The target is a STAS/SEC14 domain-containing protein.

Target sequence: MSYQITKHLEDRYIVVEHGEDYDVQTEVQNVIGDTIAIFNSVEKPIFVILDFSKAKLNFQDVLVGGNAAARGEDSPFSHPKVRQTLFVTNNRALKMSADGFKNEVFGGHDIPVFDSVDQALAYIRSKRWASA

Starting minibinder sequence: MSLEEIRRRVEEAFKREDVDLKIELVKMMFPYVEDEKYAEAVIEGLETVLRIREEGGDDPINKQLIQFGLNMLIAFLLFQAEKVHKRREEEQ

Here is the predicted structure of the unmutated complex.
Amino acid sequence: MSYQITKHLEDRYIVVEHGEDYDVQTEVQNVIGDTIAIFNSVEKPIFVILDFSKAKLNFQDVLVGGNAAARGEDSPFSHPKVRQTLFVTNNRALKMSADGFKNEVFGGHDIPVFDSVDQALAYIRSKRWASA
Amino acid sequence: MSLEEIRRRVEEAFKREDVDLKIELVKMMFPYVEDEKYAEAVIEGLETVLRIREEGGDDPINKQLIQFGLNMLIAFLLFQAEKVHKRREEEQ
């Protein structure tokens, strides 16, 4: 499988690992569908770690993935069960997109970017998760 | 150009969904990018959007990608322009 979702719901987060073989064109809707199903299954908002550290994404891939995620009423970035989306990546296009999503035209989402999942987890712990 | 005028033109471009105006704004705001790696990413991003536009015809999916891509670039560039203008005001 080119991506894997690991659920840590007792700790109010999930990790979406995108592998080296992840193909955004053919798979992004599956990832969105799988994560939305998890969002609908939880009672309290969760953190979503999008781990792209192994993925090989060019700029067009980032556009395809970002457009898919931003469309519709149940965008992963604005879903009521999403406490905050976090990126794990060194990809400049993804870092740029995180900065761009802070603009009101995209809903004003603060998407922190980390070098590793461990850093993202440290961030989550520092936020002292509170239910919405 | 003043930051107020940049913001006004960006707002107009988003309201009208004007692709040509958005491309012009990306080019005009590009000098605000001071980090060389981000400048390379902006160039790659604009070239990607222009290629999709040239090759894609009237396909609705390609039109959405063009708009999303230009909006993302403009949002990033506006953030860069705000940082530069704030720094210039502090250096007075």
């Amino acid at each position: 499988m080119s991506y894997q979702i690991t659920k840590h719901l007792e700790d109010r987060y999930i990790v979406v690992e995108h592998g080296e073989d992840y193909d955004v064109q053919t798979e992004v809707q599956n990832v969105i569908g799988d994560t939305i199903a998890i969002f609908n299954s939880v009672e309290k908002p969760i953190f979503v770690i999008l781990d792209f550290s192994k993925a090989k994404l060019n700029f067009q891939d980032v556009l395809v993935g970002g457009n898919a995620a931003a469309r519709g009423e149940d965008s992963p970035f604005s879903h009521p069960k999403v406490r905050q989306t976090l990126f794990v990546t060194n990809n400049r296009a993804l870092k740029m997109s995180a900065d761009g999503f802070k603009n009101e035209v995209f809903g004003g989402h603060d998407i922190p970017v980390f070098d590793s999942v461990d850093q993202a987890l440290a961030y989550i712990r520092s936020k002292r998760w509170a239910s919405a | 150009m003043s930051l107020e005028e940049i913001r006004r033109r960006v707002e107009e471009a988003f309201k009208r969904e004007d692709v040509d105006l958005k491309i012009e704004l990306v080019k005009m705001m590009f000098p605000y990018v001071e980090d060389e790696k981000y400048a390379e990413a902006v160039i790659e991003g604009l070239e990607t959007v222009l290629r999709i536009r040239e090759e894609g015809g009237d396909d609705p999916i390609n039109k959405q990608l063009i708009q999303f891509g230009l909006n993302m670039l403009i949002a990033f560039l506006l953030f860069q322009a705000e940082k530069v203008h704030k720094r210039r005001e502090e250096e007075q």

All structures, and every verdict on whether a substitution strengthens, weakens or preserves binding, are computed rather than measured.

## Candidate 1: Gly45Ile

Gly45, in binder helix 3, only grazes target Phe59. Basically, Gly45Ile pushes predicted binding downward, and the starting design remains the parent sequence. Isoleucine reaches target Phe59, Ala93 and Met96, but binder Met72 loses target Phe59 and binder Phe76 loses target Asp99. The branched side chain may unsettle the neighboring packing.

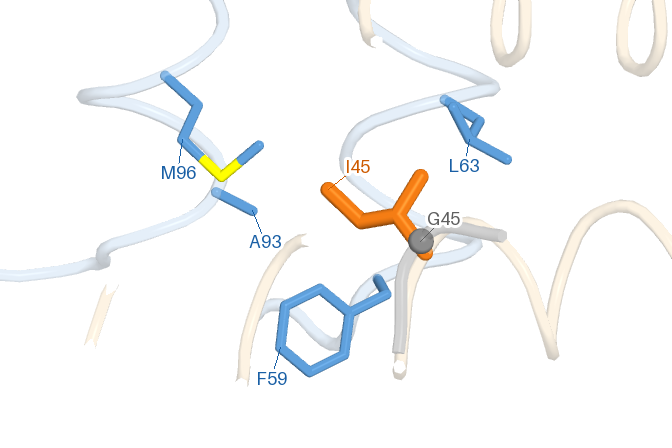
Gly45Ile, with the old residue in gray, the new one in orange and target Phe59, Leu63, Ala93 and Met96 in blue. These views use one predicted model apiece and draw its polar contacts as dashes; the text follows the consensus of the predictions, so the two can differ.

## Candidate 2: Phe68Lys

Phe68, in binder helix 4, nestles among target Leu63, Gly66, Asn67, Phe101 and Phe106. The predicted effect of Phe68Lys is that binding gets weaker, so phenylalanine stays. Of those partners lysine keeps only Asn67, probably because a flexible, charged chain suits this largely hydrophobic pocket poorly.

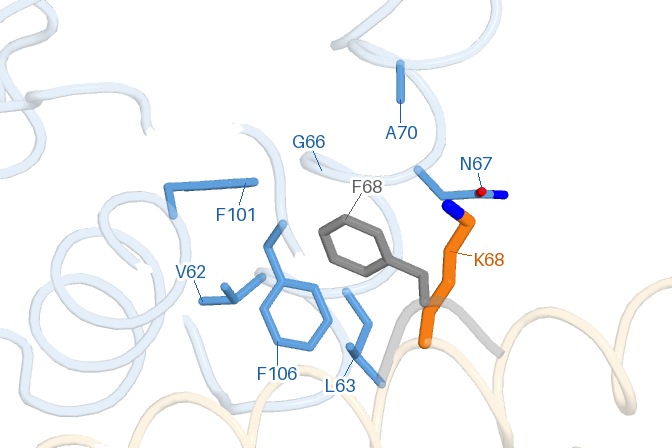
Phe68Lys among target residues including Leu63, Asn67, Phe101 and Phe106.

## Candidate 3: Lys37Asp

Lys37, in binder helix 3, lies against target Arg92. Modelled binding after Lys37Asp improves greatly, and this candidate becomes the parent sequence. Aspartate makes little direct contact with the arginine here, so the gain is probably electrostatic: a repelling positive charge gives way to an attracting negative one.

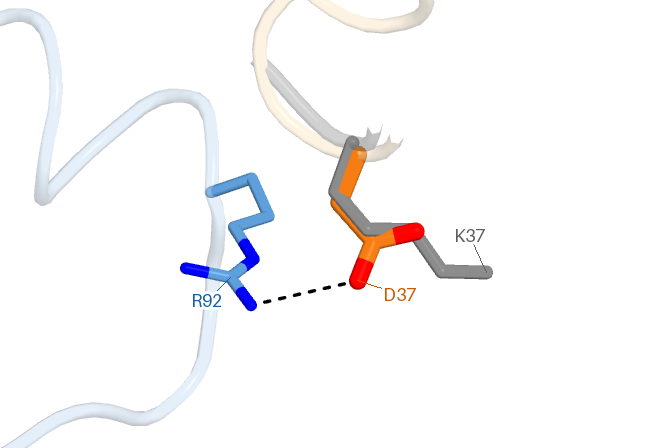
Lys37Asp beside target Arg92.

## Candidate 4: Val49Tyr + Leu65Gln

Val49, in binder helix 3, brushes target Leu63, while Leu65, in helix 4, rests on target Val64 and Asn67. Val49Tyr + Leu65Gln is computed to be strongly unfavorable for binding and is dropped. Both new side chains meet target Leu63, and position 65 gives up its former partners. Despite new contacts along helix 3, binder Phe68 loses target Phe101 and binder Asn71 loses target Phe106. Crowding by tyrosine or the loss of leucine's nonpolar surface could be responsible.

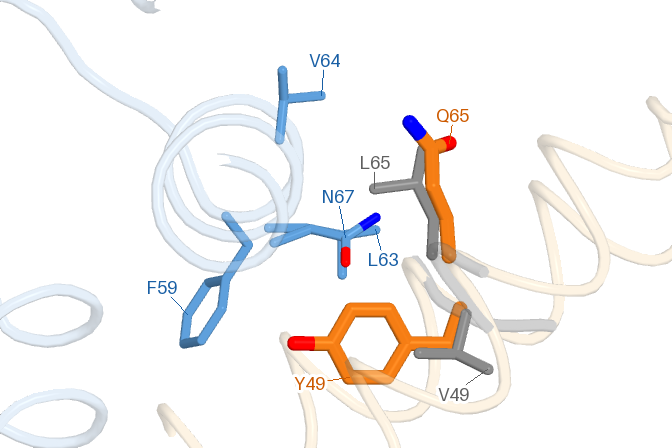
Val49Tyr + Leu65Gln with target Phe59, Leu63, Val64 and Asn67.

## Candidate 5: Gly45His

Binder Gly45 has no side chain and scarcely reaches target Phe59. Gly45His leaves predicted binding basically where it is, and glycine stays. Histidine contacts target Phe59, Leu63 and Met96, and binder Asp37 gains a backbone hydrogen bond to target Arg92, without net benefit. Since histidine is tolerated, isoleucine's penalty more likely reflects shape than size.

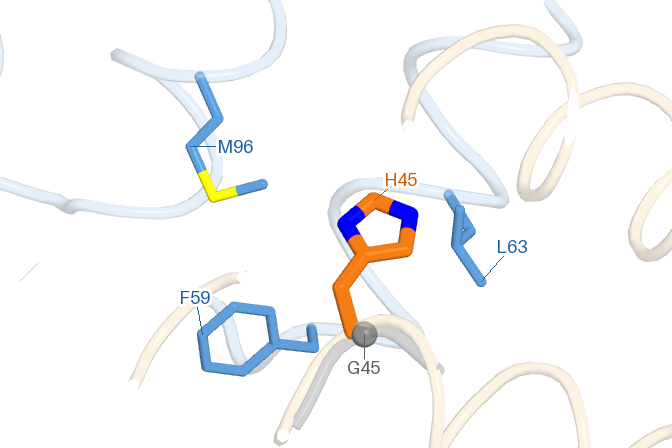
Gly45His with target Phe59, Leu63 and Met96.

## Candidate 6: Asp37Asn

Binder Asp37 sits at the edge of contact with target Arg92. The expected effect of Asp37Asn is weaker binding, so aspartate is retained. Asparagine has a similar shape and the same marginal contact, which suggests that the negative charge is what matters.

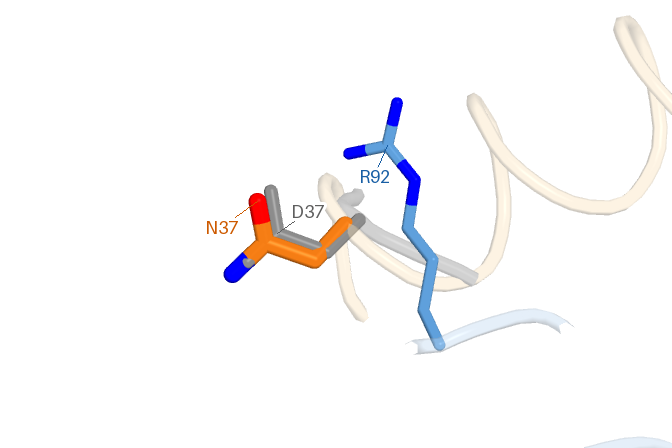
Asp37Asn beside target Arg92.

## Candidate 7: Phe76Glu

Phe76, in binder helix 4, covers target Met96 and Asp99. Modelled binding after Phe76Glu deteriorates sharply, and the parent sequence stands. Glutamate keeps the methionine contact but brings its charge close to the aspartate, a likely source of repulsion. Binder Ala75 also loses target Gly100, and binder Phe79 loses target Asp99.

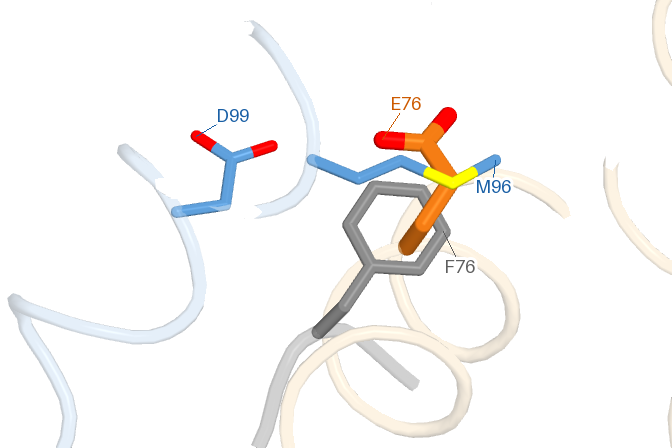
Phe76Glu with target Met96 and Asp99.

## Candidate 8: Phe68Val

Binder Phe68 fills the space between target Leu63, Gly66, Asn67, Phe101 and Phe106. Phe68Val is predicted to be highly unfavorable for binding and is discarded. Like lysine, valine retains only target Asn67, and binder Met72 also loses target Phe106. Hydrophobicity alone seems insufficient without the reach and broad face of the ring.

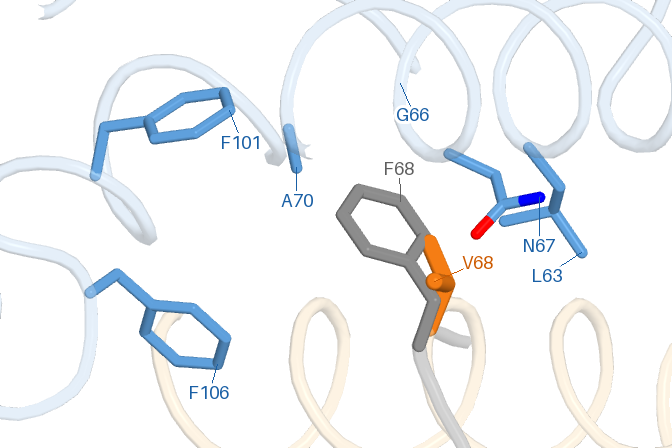
Phe68Val among target residues including Leu63, Asn67, Phe101 and Phe106.

## Candidate 9: Leu65Gln + Ala75Val

In binder helix 4, Leu65 contacts target Val64 and Asn67, and Ala75 sits against target Gly100 and Asn103. Leu65Gln + Ala75Val pushes predicted binding steeply downward, and neither is kept. Glutamine only skims the target, while valine holds Asn103 but loses Gly100 there. Both candidates containing Leu65Gln fare badly, which casts suspicion on it, but it is not tested alone and valine may be too bulky.

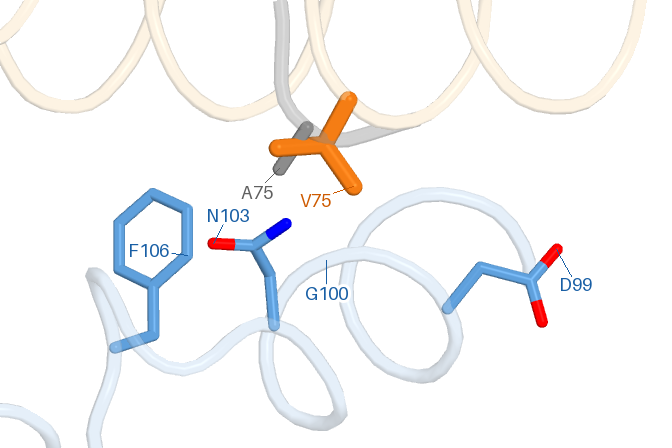
Ala75Val with target Asp99, Gly100, Asn103 and Phe106.

## Candidate 10: Tyr38Ile + Phe76Ala

Tyr38, in binder helix 3, leans on target Lys95 and Met96, and Phe76, in helix 4, on target Met96 and Asp99. The predicted effect of Tyr38Ile + Phe76Ala is that binding gets stronger, and both enter the parent sequence. Each smaller residue still touches target Met96, as binder Ala41 now does. Binder Phe79 gains target Lys102, and binder Gln80 hydrogen-bonds to target Asp99. Less bulk may let the helices settle closer, though neither substitution can be credited separately.

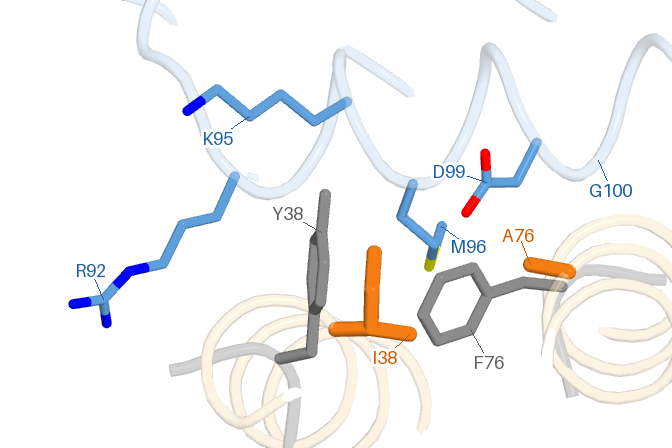
Tyr38Ile + Phe76Ala with target Arg92, Lys95, Met96, Asp99 and Gly100.

## Candidate 11: Glu40Trp + Asn71Tyr

Glu40, in binder helix 3, forms a salt bridge with target Arg92, and Asn71, in helix 4, touches target Phe106. Modelled binding after Glu40Trp + Asn71Tyr remains comparable, and the pair is not adopted. Tryptophan lies against the arginine without the salt bridge, while tyrosine spans target Val105 and Phe106. A loss and a gain may cancel, or both may matter little.

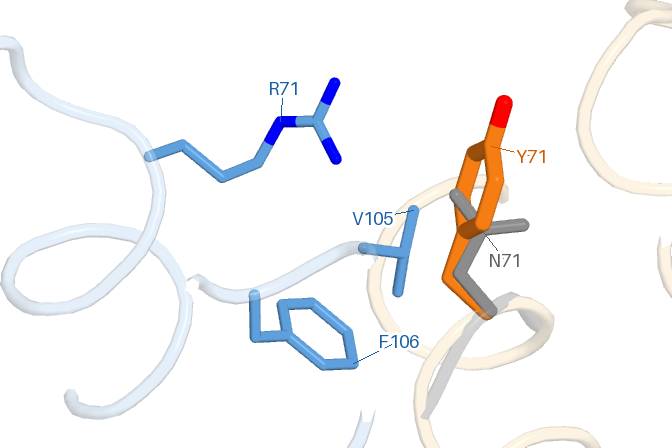
Asn71Tyr with target Arg71, Val105 and Phe106.

## Candidate 12: Phe79Tyr

Phe79, in binder helix 4, rests against target Asp99 and Lys102. Phe79Tyr is computed to be neutral for binding, so the parent sequence is unchanged. Tyrosine keeps both contacts, and its hydroxyl appears to add little.

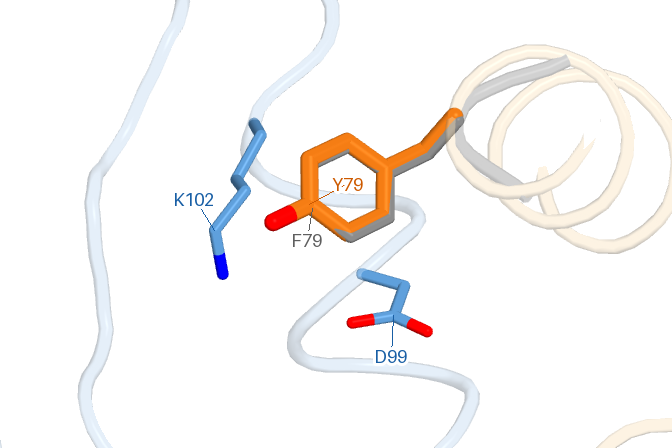
Phe79Tyr with target Asp99 and Lys102.

## Candidate 13: Asp37Lys + Gln64Arg

In the current parent sequence, Asp37 forms a salt bridge with target Arg92, and Gln64, in helix 4, hydrogen-bonds to target Asn67. Asp37Lys + Gln64Arg drives predicted binding far downward and is set aside. Both interactions vanish, leaving the lysine near target Arg92 and the new arginine close to target Arg71. Repulsion at both sites is plausible, though only position 37 has evidence from single substitutions.

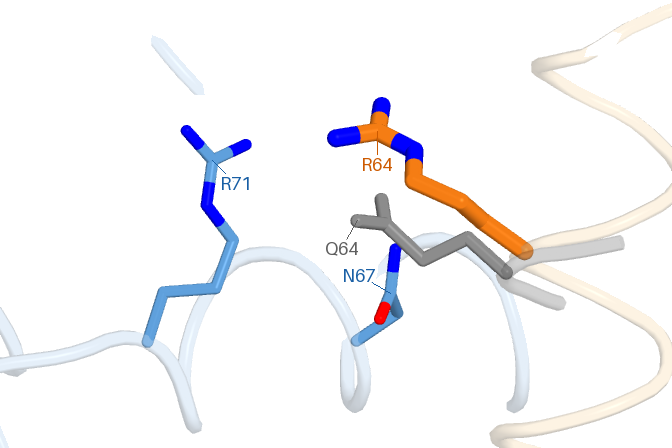
Gln64Arg with target Asn67 and Arg71.

## Candidate 14: Leu73Met + Ala75Glu

In binder helix 4, Leu73 meets target Met96, and Ala75 tucks against target Gly100, Asn103 and Phe106. The expected effect of Leu73Met + Ala75Glu is much weaker binding, so neither carries forward. Methionine preserves leucine's contact. Glutamate hydrogen-bonds to target Asn103 and reaches Val105 but leaves Gly100, while binder Ala76 loses target Met96. A long, charged side chain may fit badly where the proteins approach closely, although a cost from methionine cannot be excluded.

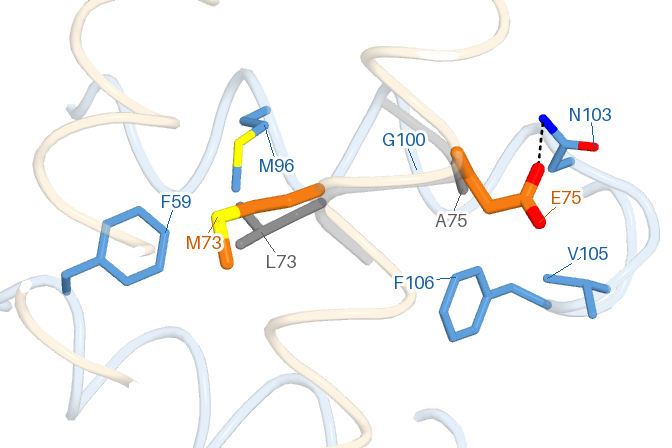
Leu73Met + Ala75Glu among target residues including Met96, Gly100, Asn103 and Phe106.

## Candidate 15: Asn71Asp

Binder Asn71 lies against target Phe106. Computed binding after Asn71Asp stays about the same, and asparagine remains. Aspartate hardly reaches the ring, suggesting that this contact contributes little.

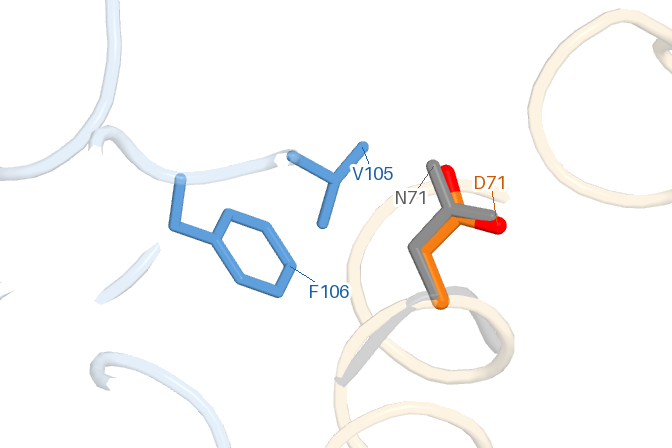
Asn71Asp with target Val105 and Phe106.

## Candidate 16: Gln80Arg

Gln80, in binder helix 4, hydrogen-bonds to target Asp99. Gln80Arg is predicted to be neutral for binding and is not retained. Arginine makes a salt bridge instead, whose benefit may be offset by the cost of ordering and desolvating the longer side chain.

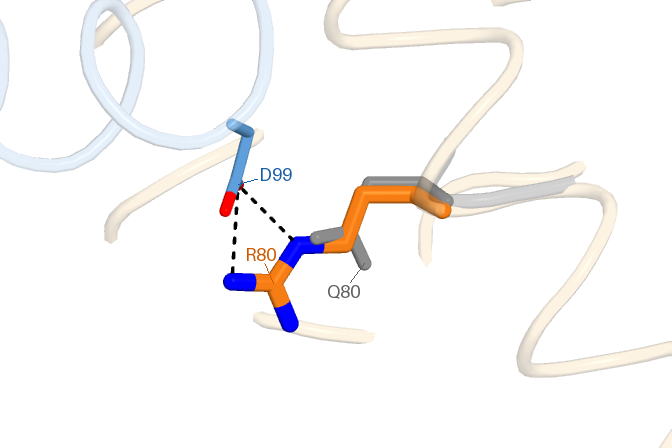
Gln80Arg beside target Asp99.

## The resulting design

The best design is candidate 10, carrying Lys37Asp + Tyr38Ile + Phe76Ala. It is predicted to bind far better than the starting design, and its interface is modelled with confidence.

Final sequence: MSLEEIRRRVEEAFKREDVDLKIELVKMMFPYVEDEDIAEAVIEGLETVLRIREEGGDDPINKQLIQFGLNMLIAALLFQAEKVHKRREEEQ

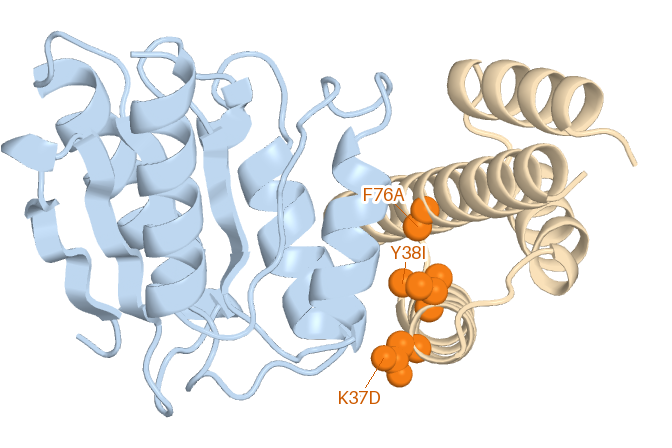
The whole final complex, with the target in pale blue, the binder in pale orange and the side chains that differ from the start as orange spheres.

## What the target wants

The predictions favor a hydrophobic core on binder helix 4, with a large aromatic residue at 68 against target Leu63, Phe101 and Phe106. Leucine at 65 and a small residue at 75 also look worth keeping, though that evidence comes from paired substitutions. So does the preference for isoleucine at 38 with alanine at 76 around target Met96. Binder Met72 contacts the core too, but is untested.

At the edge, the predictions favor a negative charge at binder position 37, facing target Arg92. They disfavor lysine there, glutamate at 76 beside target Asp99, isoleucine at 45 and, less certainly, arginine at 64 near target Arg71. Binder positions 40, 71, 79 and 80 tolerate the substitutions tried without gain, so an added contact is not in itself a reason to expect stronger binding.